Substitutions in an antibody Fv against a CENP-V/GFA domain-containing protein

The target was a CENP-V/GFA domain-containing protein from sordariomyceta.

Target sequence: MSQTVRHGSCLCESIQFTVKGEPEKVLLCYCRDCSKNAGGPYQISAKFHATTVKIAKGEDLLRQFTIAKTNSGFEKHKIFCKACGCTLWTIPMSHAGEKYIVRTSLLDGGSVMRVL

Starting Fv, numbered sequentially along each chain: VH: QVQLQQSDAELVKPGASVKISCKASGYTSTDYLIHWAKQKPEQGLEWIGYIDLDDGDTKYNEKFKGKATLTADKSSSTAYMQLNSLTSEDSAVYFCKRYSPEHWGQGTTLTVSS VL: DIQMTQSPASLSVSVGETVTITCRASENGLWVLAWYQQKQGKSPQLLVYAASKLADGVPSRFSGSGSGTQYSLKINSLQSEDFGSYYCQHEFNLRLTFGGGTRLEIK

Backbone model:
């Protein structure tokens, strides 16, 4: 079976990554944290297994901010570019770090991914 | 019932090359990565690199660049590791492993002897 | 490149004792930590993933903890089948790094 590969990058394009295959889910979140991260009323993200997300360039620019106080009781790690501040994905520990919640706006073609 | 079946032990001369195989079978998942590791007798594990059985993508530990070459046959779900210019330092057990679900091959013992 | 420093390198203990093995990362950063057990002549077996989650079938006497740069594997009430070697493993951007290992021997 041939899997779709999508390319993405941070705002300054110094970090370049790929995601392989279709996301498990495309979701829209109106919570305060997602609103702050998006700079708008909501954030659209796509859920991928960690092994399908590969960083092609700029991995040394990745930084982590840990959100310890969540409604689920599990930490979330916000992954962003230290050069431009752009958030790439969140790693919720409710899934033991096995899922990356990738912001669809960073993916080529991500603006047409539908929330189901 | 994920299984990783590695090829048989090899006894080879210094300077030769060898190709070790790792055939994947069982549970189908989105994780196609096969990692390789080296373990010398009574020593620790060293990561060599991975290959993606789906598209042939590779990543190597810098220590093994030039020593190891990872390839794959997608139709048979088999990963291969070729080791070149063998010396006694290459004598070790070599493992393949999957990340998800976690599983290790049985190991392939390589003995490099004159 | 991240370095994983595992200690102790070896440990001689009796059945029934409690053992703690540590792993220290050279950098605080993005990483997933696992613990493996390896018996003589066998392949490694996963004990703990995501720093603290037990793999299926692993006895509850094993526990993992830690975050940032410091991680531990604890074995409560050591059993005779627990002797062997233990390795931590870090993963970042699909690169693996193993700790140097801990050989656990019967006293």
């Amino acid at each position: 079976m041939s899997q779709t590969v999508r390319h993405g990058s941070c705002l300054c394009e110094s970090i370049q990554f790929t995601v392989k295959g279709e996301p498990e889910k495309v979701l829209l979140c109106y919570c305060r944290d997602c609103s702050k991260n998006a700079g708008g009323p909501y954030q659209i993200s796509a859920k991928f297994h960690a092994t399908t997300v590969k960083i092609a360039k700029g991995e040394d620019l990745l930084r982590q901010f840990t959100i310890a106080k969540t409604n689920s009781g599990f930490e979330k790690h916000k992954i962003f570019c230290k050069a431009c501040g752009c958030t790439l994905w969140t790693i919720p520990m409710s899934h033991a770090g096995e899922k990356y919640i990738v912001r669809t706006s960073l993916l080529d073609g991500g603006s047409v991914m539908r929330v189901l | 019932q994920v299984q990783l079946q590695q090829s048989d032990a090899e006894l080879v001369k210094p300077g030769a090359s060898v190709k070790i195989s790792c055939k994947a079978s069982g549970y189908t998942s989105t994780d196609y990565l096969i990692h390789w590791a080296k373990q010398k007798p009574e020593q620790g594990l060293e990561w060599i690199g991975y290959i993606d059985l789906d598209d042939g993508d590779t990543k190597y530990n810098e220590k093994f660049k030039g020593k190891a070459t990872l390839t794959a046959d997608k139709s048979s779900s088999t990963a291969y590791m070729q080791l070149n210019s063998l010396t006694s330092e290459d004598s070790a057990v070599y493992f393949c492993k999957r990340y998800s679900p976690e599983h290790w091959g049985q190991g392939t013992t390589l003995t490099v002897s004159s | 490149d991240i370095q994983m420093t595992q200690s102790p390198a070896s440990l001689s203990v009796s059945v029934g004792e409690t053992v703690t093995i540590t792993c220290r990362a050279s950098e605080n950063g993005l990483w997933v930590l696992a613990w493996y057990q390896q018996k003589q002549g066998k392949s490694p077996q996963l004990l703990v993933y995501a720093a603290s989650k037990l793999a299926d079938g692993v006895p509850s006497r094993f526990s993992g903890s830690g975050s940032g740069t410091q991680y531990s594997l604890k074995i409560n009430s050591l059993q005779s089948e627990d002797f062997g070697s233990y390795y931590c493993q870090h993963e970042f951007n699909l690169r693996l790094t193993f700790g140097g290992g801990t050989r656990l021997e019967i006293k």

All structures and changes in binding described here came from computation, and none was measured.

Round 1 combined heavy-chain T30A and D54F with light-chain A50I, and was predicted to diminish binding sharply. Heavy-chain D54 had formed a salt bridge with target K20, which phenylalanine cannot do. Heavy-chain T30 had only grazed target H49 and T52, while light-chain A50 had rested against target A96. The variant could not be placed reliably, so the lost charge pair was only a plausible cause. The starting design remained the baseline.

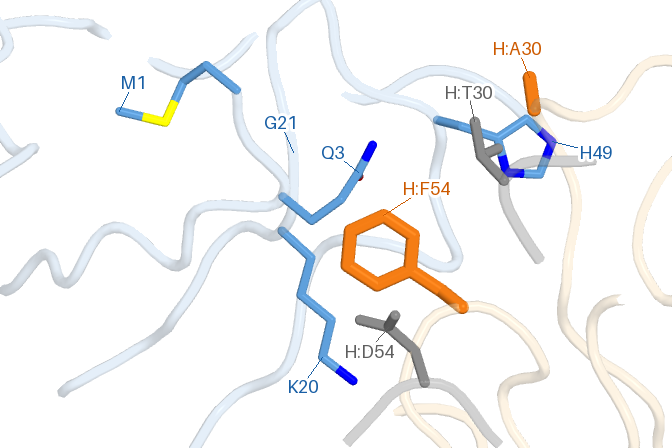
Heavy-chain D54F and T30A near target K20 and H49, with old side chains in gray, new ones in orange and target residues in blue. Throughout, dashed lines are the polar contacts of just the one model drawn; the discussion ignores those that don't recur across predictions.

In round 2, heavy-chain D31T and D52S made the modelled interaction much weaker, leaving no trustworthy binding arrangement. Heavy-chain D31 had lain against target T51, and heavy-chain D52 had paired with target K20 and K54. A neutral serine probably served those lysines poorly, though the two substitutions were not tested separately.

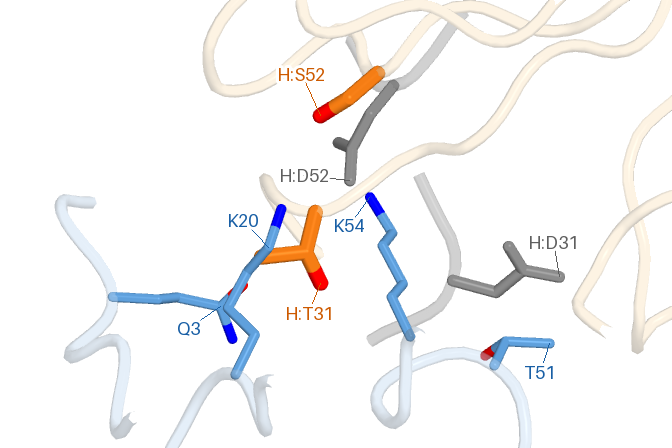
Heavy-chain D52S and D31T near target K20, T51 and K54, with the variant overlaid on the baseline's pose.

Light-chain K53M and N93I, in round 3, left predicted binding essentially unchanged. Light-chain N93 in CDR-L3 had hydrogen-bonded to target E59 and the backbone of I55, whereas isoleucine leaned on target Y100. The methionine gave up the lysine's contact with target A96 and just brushed F74. Heavy-chain S100 also gained a hydrogen bond to target E98. Gains and losses may have cancelled, and the baseline was kept.

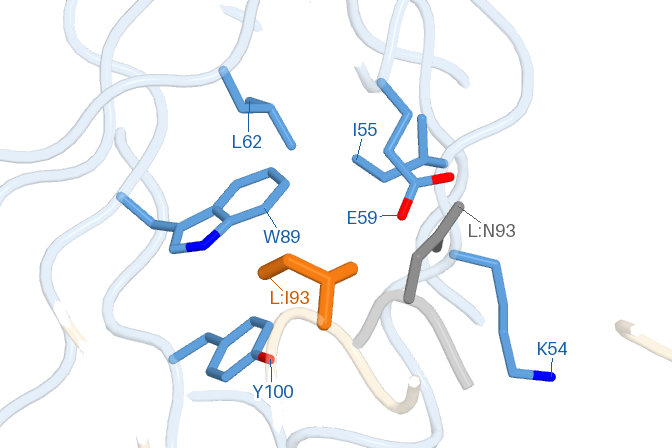
Light-chain N93I beside target I55, E59 and Y100.

Round 4 paired heavy-chain D55S with light-chain N93T, and the modelled interaction got weaker. The first removed a carboxylate that had bridged to target K20. The second shortened the polar side chain that had reached target I55 and E59. Either could have mattered, but the complex was too uncertain to show the new contacts.

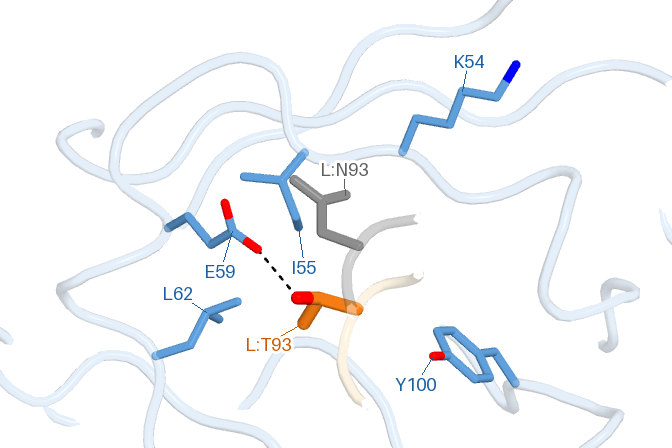
Light-chain N93T near target K54, I55 and E59.

Round 5 tried light-chain L30D, Y49L and N93T, which together were predicted to diminish binding greatly. Light-chain L30 had held no consistent contact, and the framework residue Y49 had only skimmed target A96 and E98, so their old contacts explained little. No dependable structure emerged. Light-chain N93T had now appeared in two weaker variants, though never alone.

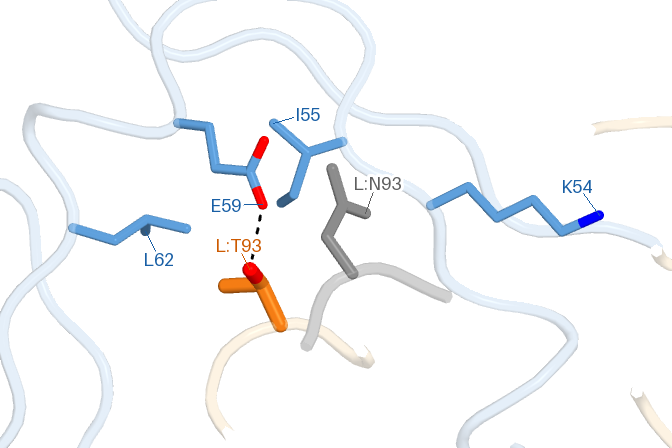
Light-chain N93T with target I55, E59 and L62.

With heavy-chain L33Y and light-chain Y49F in round 6, the modelled interaction became far weaker and its geometry uncertain. Heavy-chain L33 had sat at the edge of contact with target T51 and K54, where a tyrosine may have been too bulky. The light-chain substitution removed just a hydroxyl near target A96 and E98. The starting design still stood.

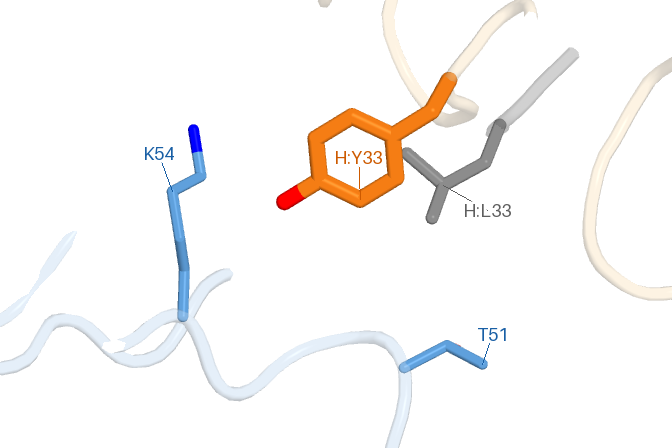
Heavy-chain L33Y next to target T51 and K54.

Round 7 introduced heavy-chain Y99L and light-chain G29R, and was predicted to boost binding substantially. The glycine in CDR-L1 had scarcely reached target Q64. Arginine lay against target D60 and hydrogen-bonded to the backbone of E59, D60 and L62. Its long, positive side chain seemed suited to this acidic stretch, despite the like charge of target R63 nearby. In CDR-H3, leucine kept the tyrosine's contact with target T51 but lost H49, while heavy-chain D54 gained contacts with target S2 and Q3. The arginine was the likelier contributor, although it was not isolated. This variant became the baseline.

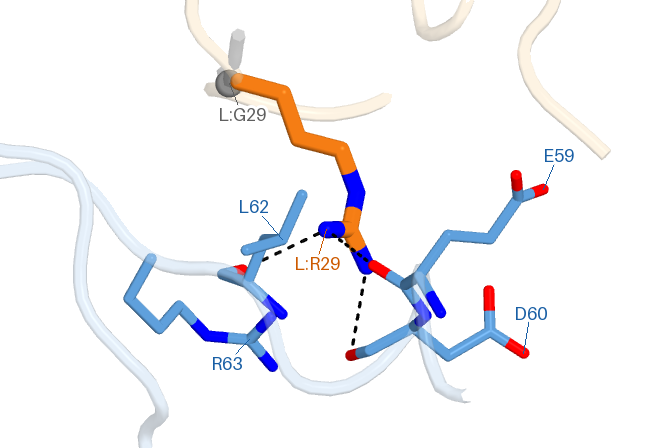
Light-chain G29R alongside target E59, D60, L62 and R63.

Heavy-chain L99F and light-chain L94F followed in round 8, and the modelled interaction weakened. Light-chain F94 retained the leucine's contacts with target T51 and K54 and added V53. However, heavy-chain F99 had no stable contact where leucine had met target T51, and heavy-chain D54 let go of target S2 and Q3. The two rings may have competed for space around target T51 in this background. The round 7 baseline stayed.

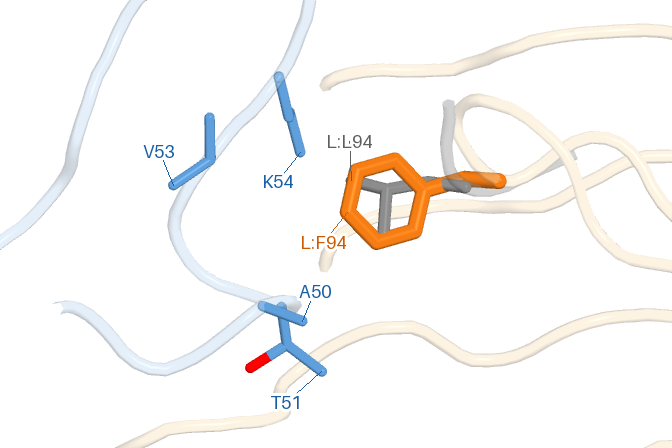
Light-chain L94F by target T51, V53 and K54.

Round 9 made light-chain R29I, L30Q and A50L, and predicted binding fell steeply, with no credible placement on the target. Isoleucine could not supply the side-chain hydrogen bonds of light-chain R29. Glutamine put a polar group where light-chain L30 had by now settled against target I79 and I91. As in round 1, light-chain A50 was enlarged beside target A96. Any of these could have contributed.

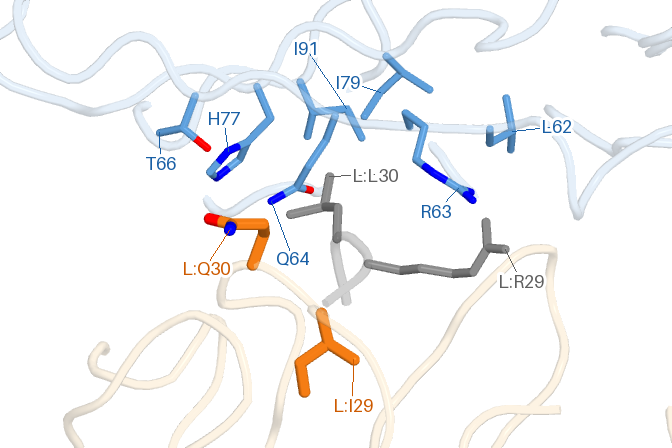
Light-chain R29I and L30Q near target L62, R63, I79 and I91, with the variant superimposed on the baseline's pose.

In round 10, heavy-chain L99F with light-chain L30V and K53H was predicted to boost binding. This time heavy-chain F99 covered target H49, A50 and T51, so the phenylalanine's fit apparently depended on its surroundings. Light-chain V30 traded the leucine's hydrophobic contacts for a hydrogen bond from its own backbone to target Q64, and light-chain H53 met target F74 instead of A96. Heavy-chain D31 reached target H49, heavy-chain L33 closed on target T51, and heavy-chain K59 formed a salt bridge with target E59. Heavy-chain D54 again left target S2 and Q3, suggesting those contacts were dispensable. All three substitutions entered the baseline.

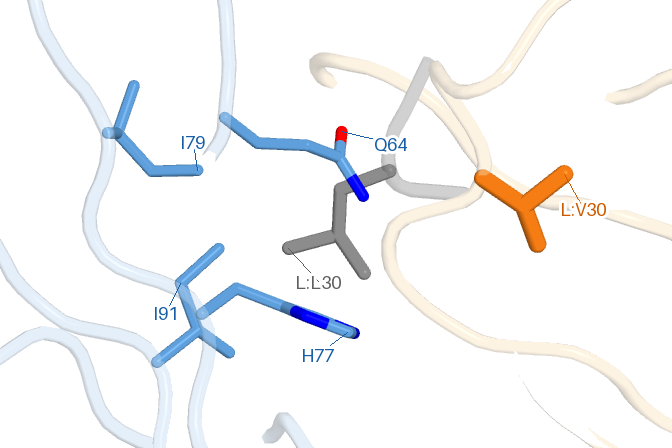
Light-chain L30V near target Q64, I79 and I91.

Round 11 tested heavy-chain L33R and light-chain F92L, giving a much weaker modelled interaction that could not be positioned with confidence. Arginine replaced a compact contact on target T51 and may have crowded the site or repelled target K54. Light-chain F92 had rested on target E59 and L62, where leucine offered less surface. Neither substitution was kept.

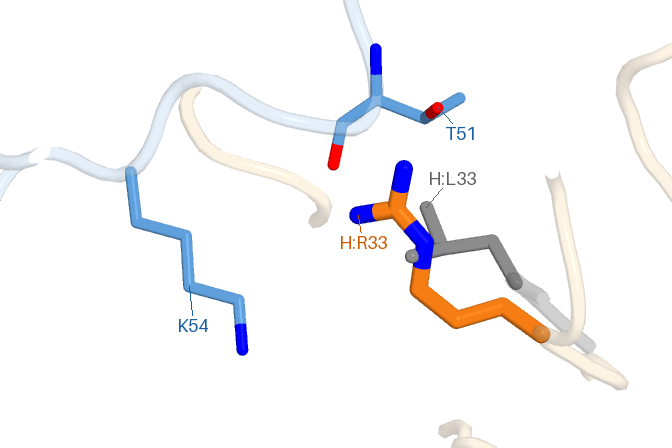
Heavy-chain L33R beside target T51 and K54.

Round 12 brought heavy-chain P101L and light-chain L94F, and the modelled interaction got stronger. Light-chain F94 extended the leucine's footprint on target T51 and K54 to include A50. Heavy-chain L101 lightly touched target A96 and E98, where proline had made no lasting contact. Meanwhile heavy-chain D31 lost target T51, heavy-chain D52 lost target K20, and light-chain V32 lost target G97, so the contacts did not fully explain the gain. The phenylalanine pair from round 8 was evidently compatible in this setting, and the variant became the baseline.

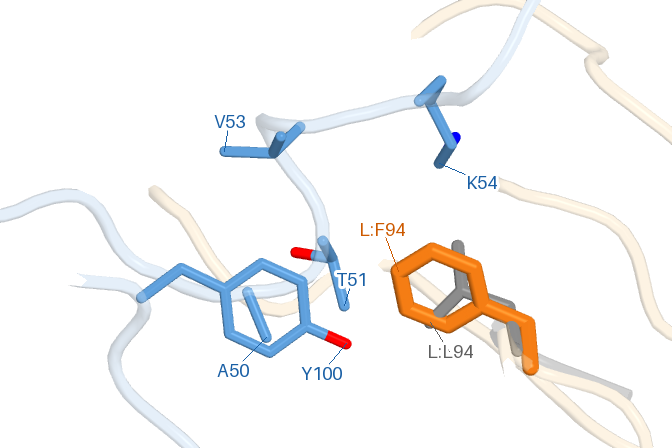
Light-chain L94F among target A50, T51, V53 and K54.

Light-chain N93F and R95H, in round 13, were predicted to diminish binding markedly. Light-chain N93 had hydrogen-bonded to target E59, and light-chain R95 had formed a salt bridge with it. Phenylalanine spread across target K54, I55, E59 and Y100, but histidine made no persistent contact, and light-chain S67 lost its hydrogen bond to target E75. Since round 3 had tolerated a nonpolar light-chain residue 93, the lost salt bridge or the ring's bulk seemed likelier causes than the lost amide alone.

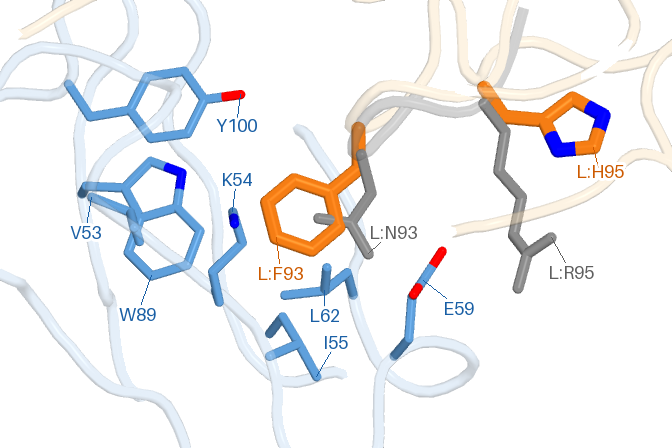
Light-chain N93F and R95H around target I55, E59 and Y100.

Round 14 combined heavy-chain Y50F and F99N with light-chain W31L, and the modelled interaction weakened dramatically. Light-chain W31 had nestled among target L62, I79, W89, I91 and Y100 and hydrogen-bonded to Q64. Leucine kept the backbone hydrogen bond to target H77 but lay against only H77 and I91, probably underfilling this hydrophobic patch. Heavy-chain N99 just grazed target T51, where phenylalanine had covered A50, T51 and E98. Heavy-chain F50 lost the tyrosine's faint touch on target K54, and heavy-chain K59 lost its salt bridge to target E59. New contacts elsewhere did not compensate, and the baseline held.

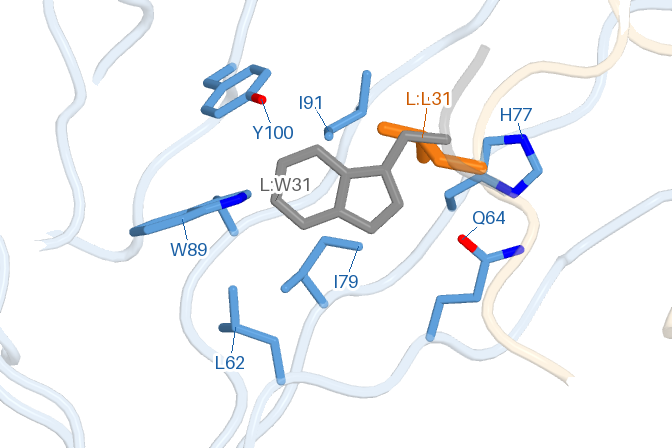
Light-chain W31L amid target L62, H77, I79, W89, I91 and Y100.

In round 15, heavy-chain D57S and F99L were predicted to diminish binding. Serine reduced a salt bridge with target K54 to a hydrogen bond, although heavy-chain D55 picked up that lysine. Leucine, acceptable in round 7, now found no steady contact, and neighbouring heavy-chain S100 lost its hydrogen bond to target E98. The ring seemed to suit this later interface better, though the lost charge could also have mattered. Both substitutions were dropped.

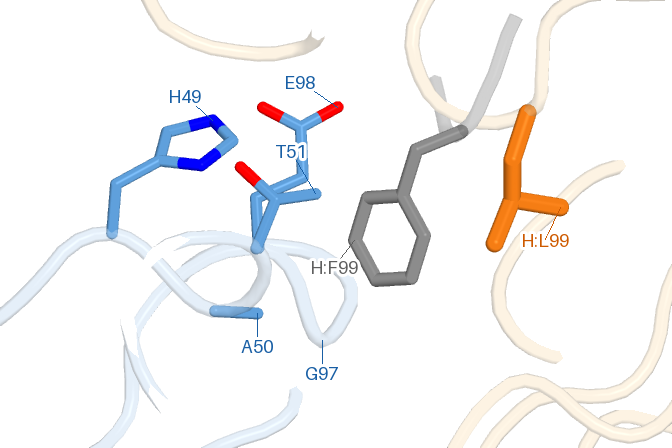
Heavy-chain F99L near target A50, T51 and E98.

The best design came from round 12 and was predicted to bind far more strongly than the start, with a confidently modelled interface. It carried heavy-chain Y99F and P101L and light-chain G29R, L30V, K53H and L94F.

Final Fv: VH: QVQLQQSDAELVKPGASVKISCKASGYTSTDYLIHWAKQKPEQGLEWIGYIDLDDGDTKYNEKFKGKATLTADKSSSTAYMQLNSLTSEDSAVYFCKRFSLEHWGQGTTLTVSS VL: DIQMTQSPASLSVSVGETVTITCRASENRVWVLAWYQQKQGKSPQLLVYAASHLADGVPSRFSGSGSGTQYSLKINSLQSEDFGSYYCQHEFNFRLTFGGGTRLEIK

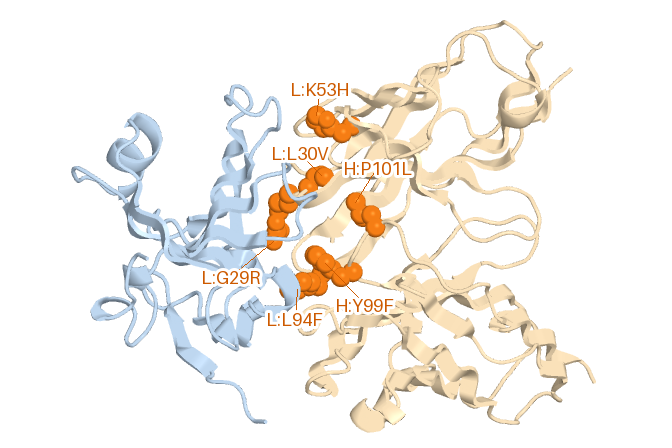
The whole final complex, with the target in pale blue, the Fv in pale orange and side chains that differ from the start as orange spheres.

For this target, the predictions favored acidic residues at heavy-chain 52, 54, 55 and 57 facing target K20 and K54. Around target E59 they favored positive side chains at light-chain R29 and R95 and heavy-chain K59, with light-chain N93 as a hydrogen-bond partner. They also favored aromatic coverage: light-chain W31 on the patch around target I79, W89 and I91, light-chain F92 on target L62, and, in a suitable background, heavy-chain F99 and light-chain F94 over target A50 and T51. Designs fared worse when they neutralized the CDR-H2 aspartates, replaced either of those arginines, shrank light-chain W31 or F92, or enlarged heavy-chain L33 or light-chain A50. Because substitutions always came in groups, these preferences remain inferences from the models.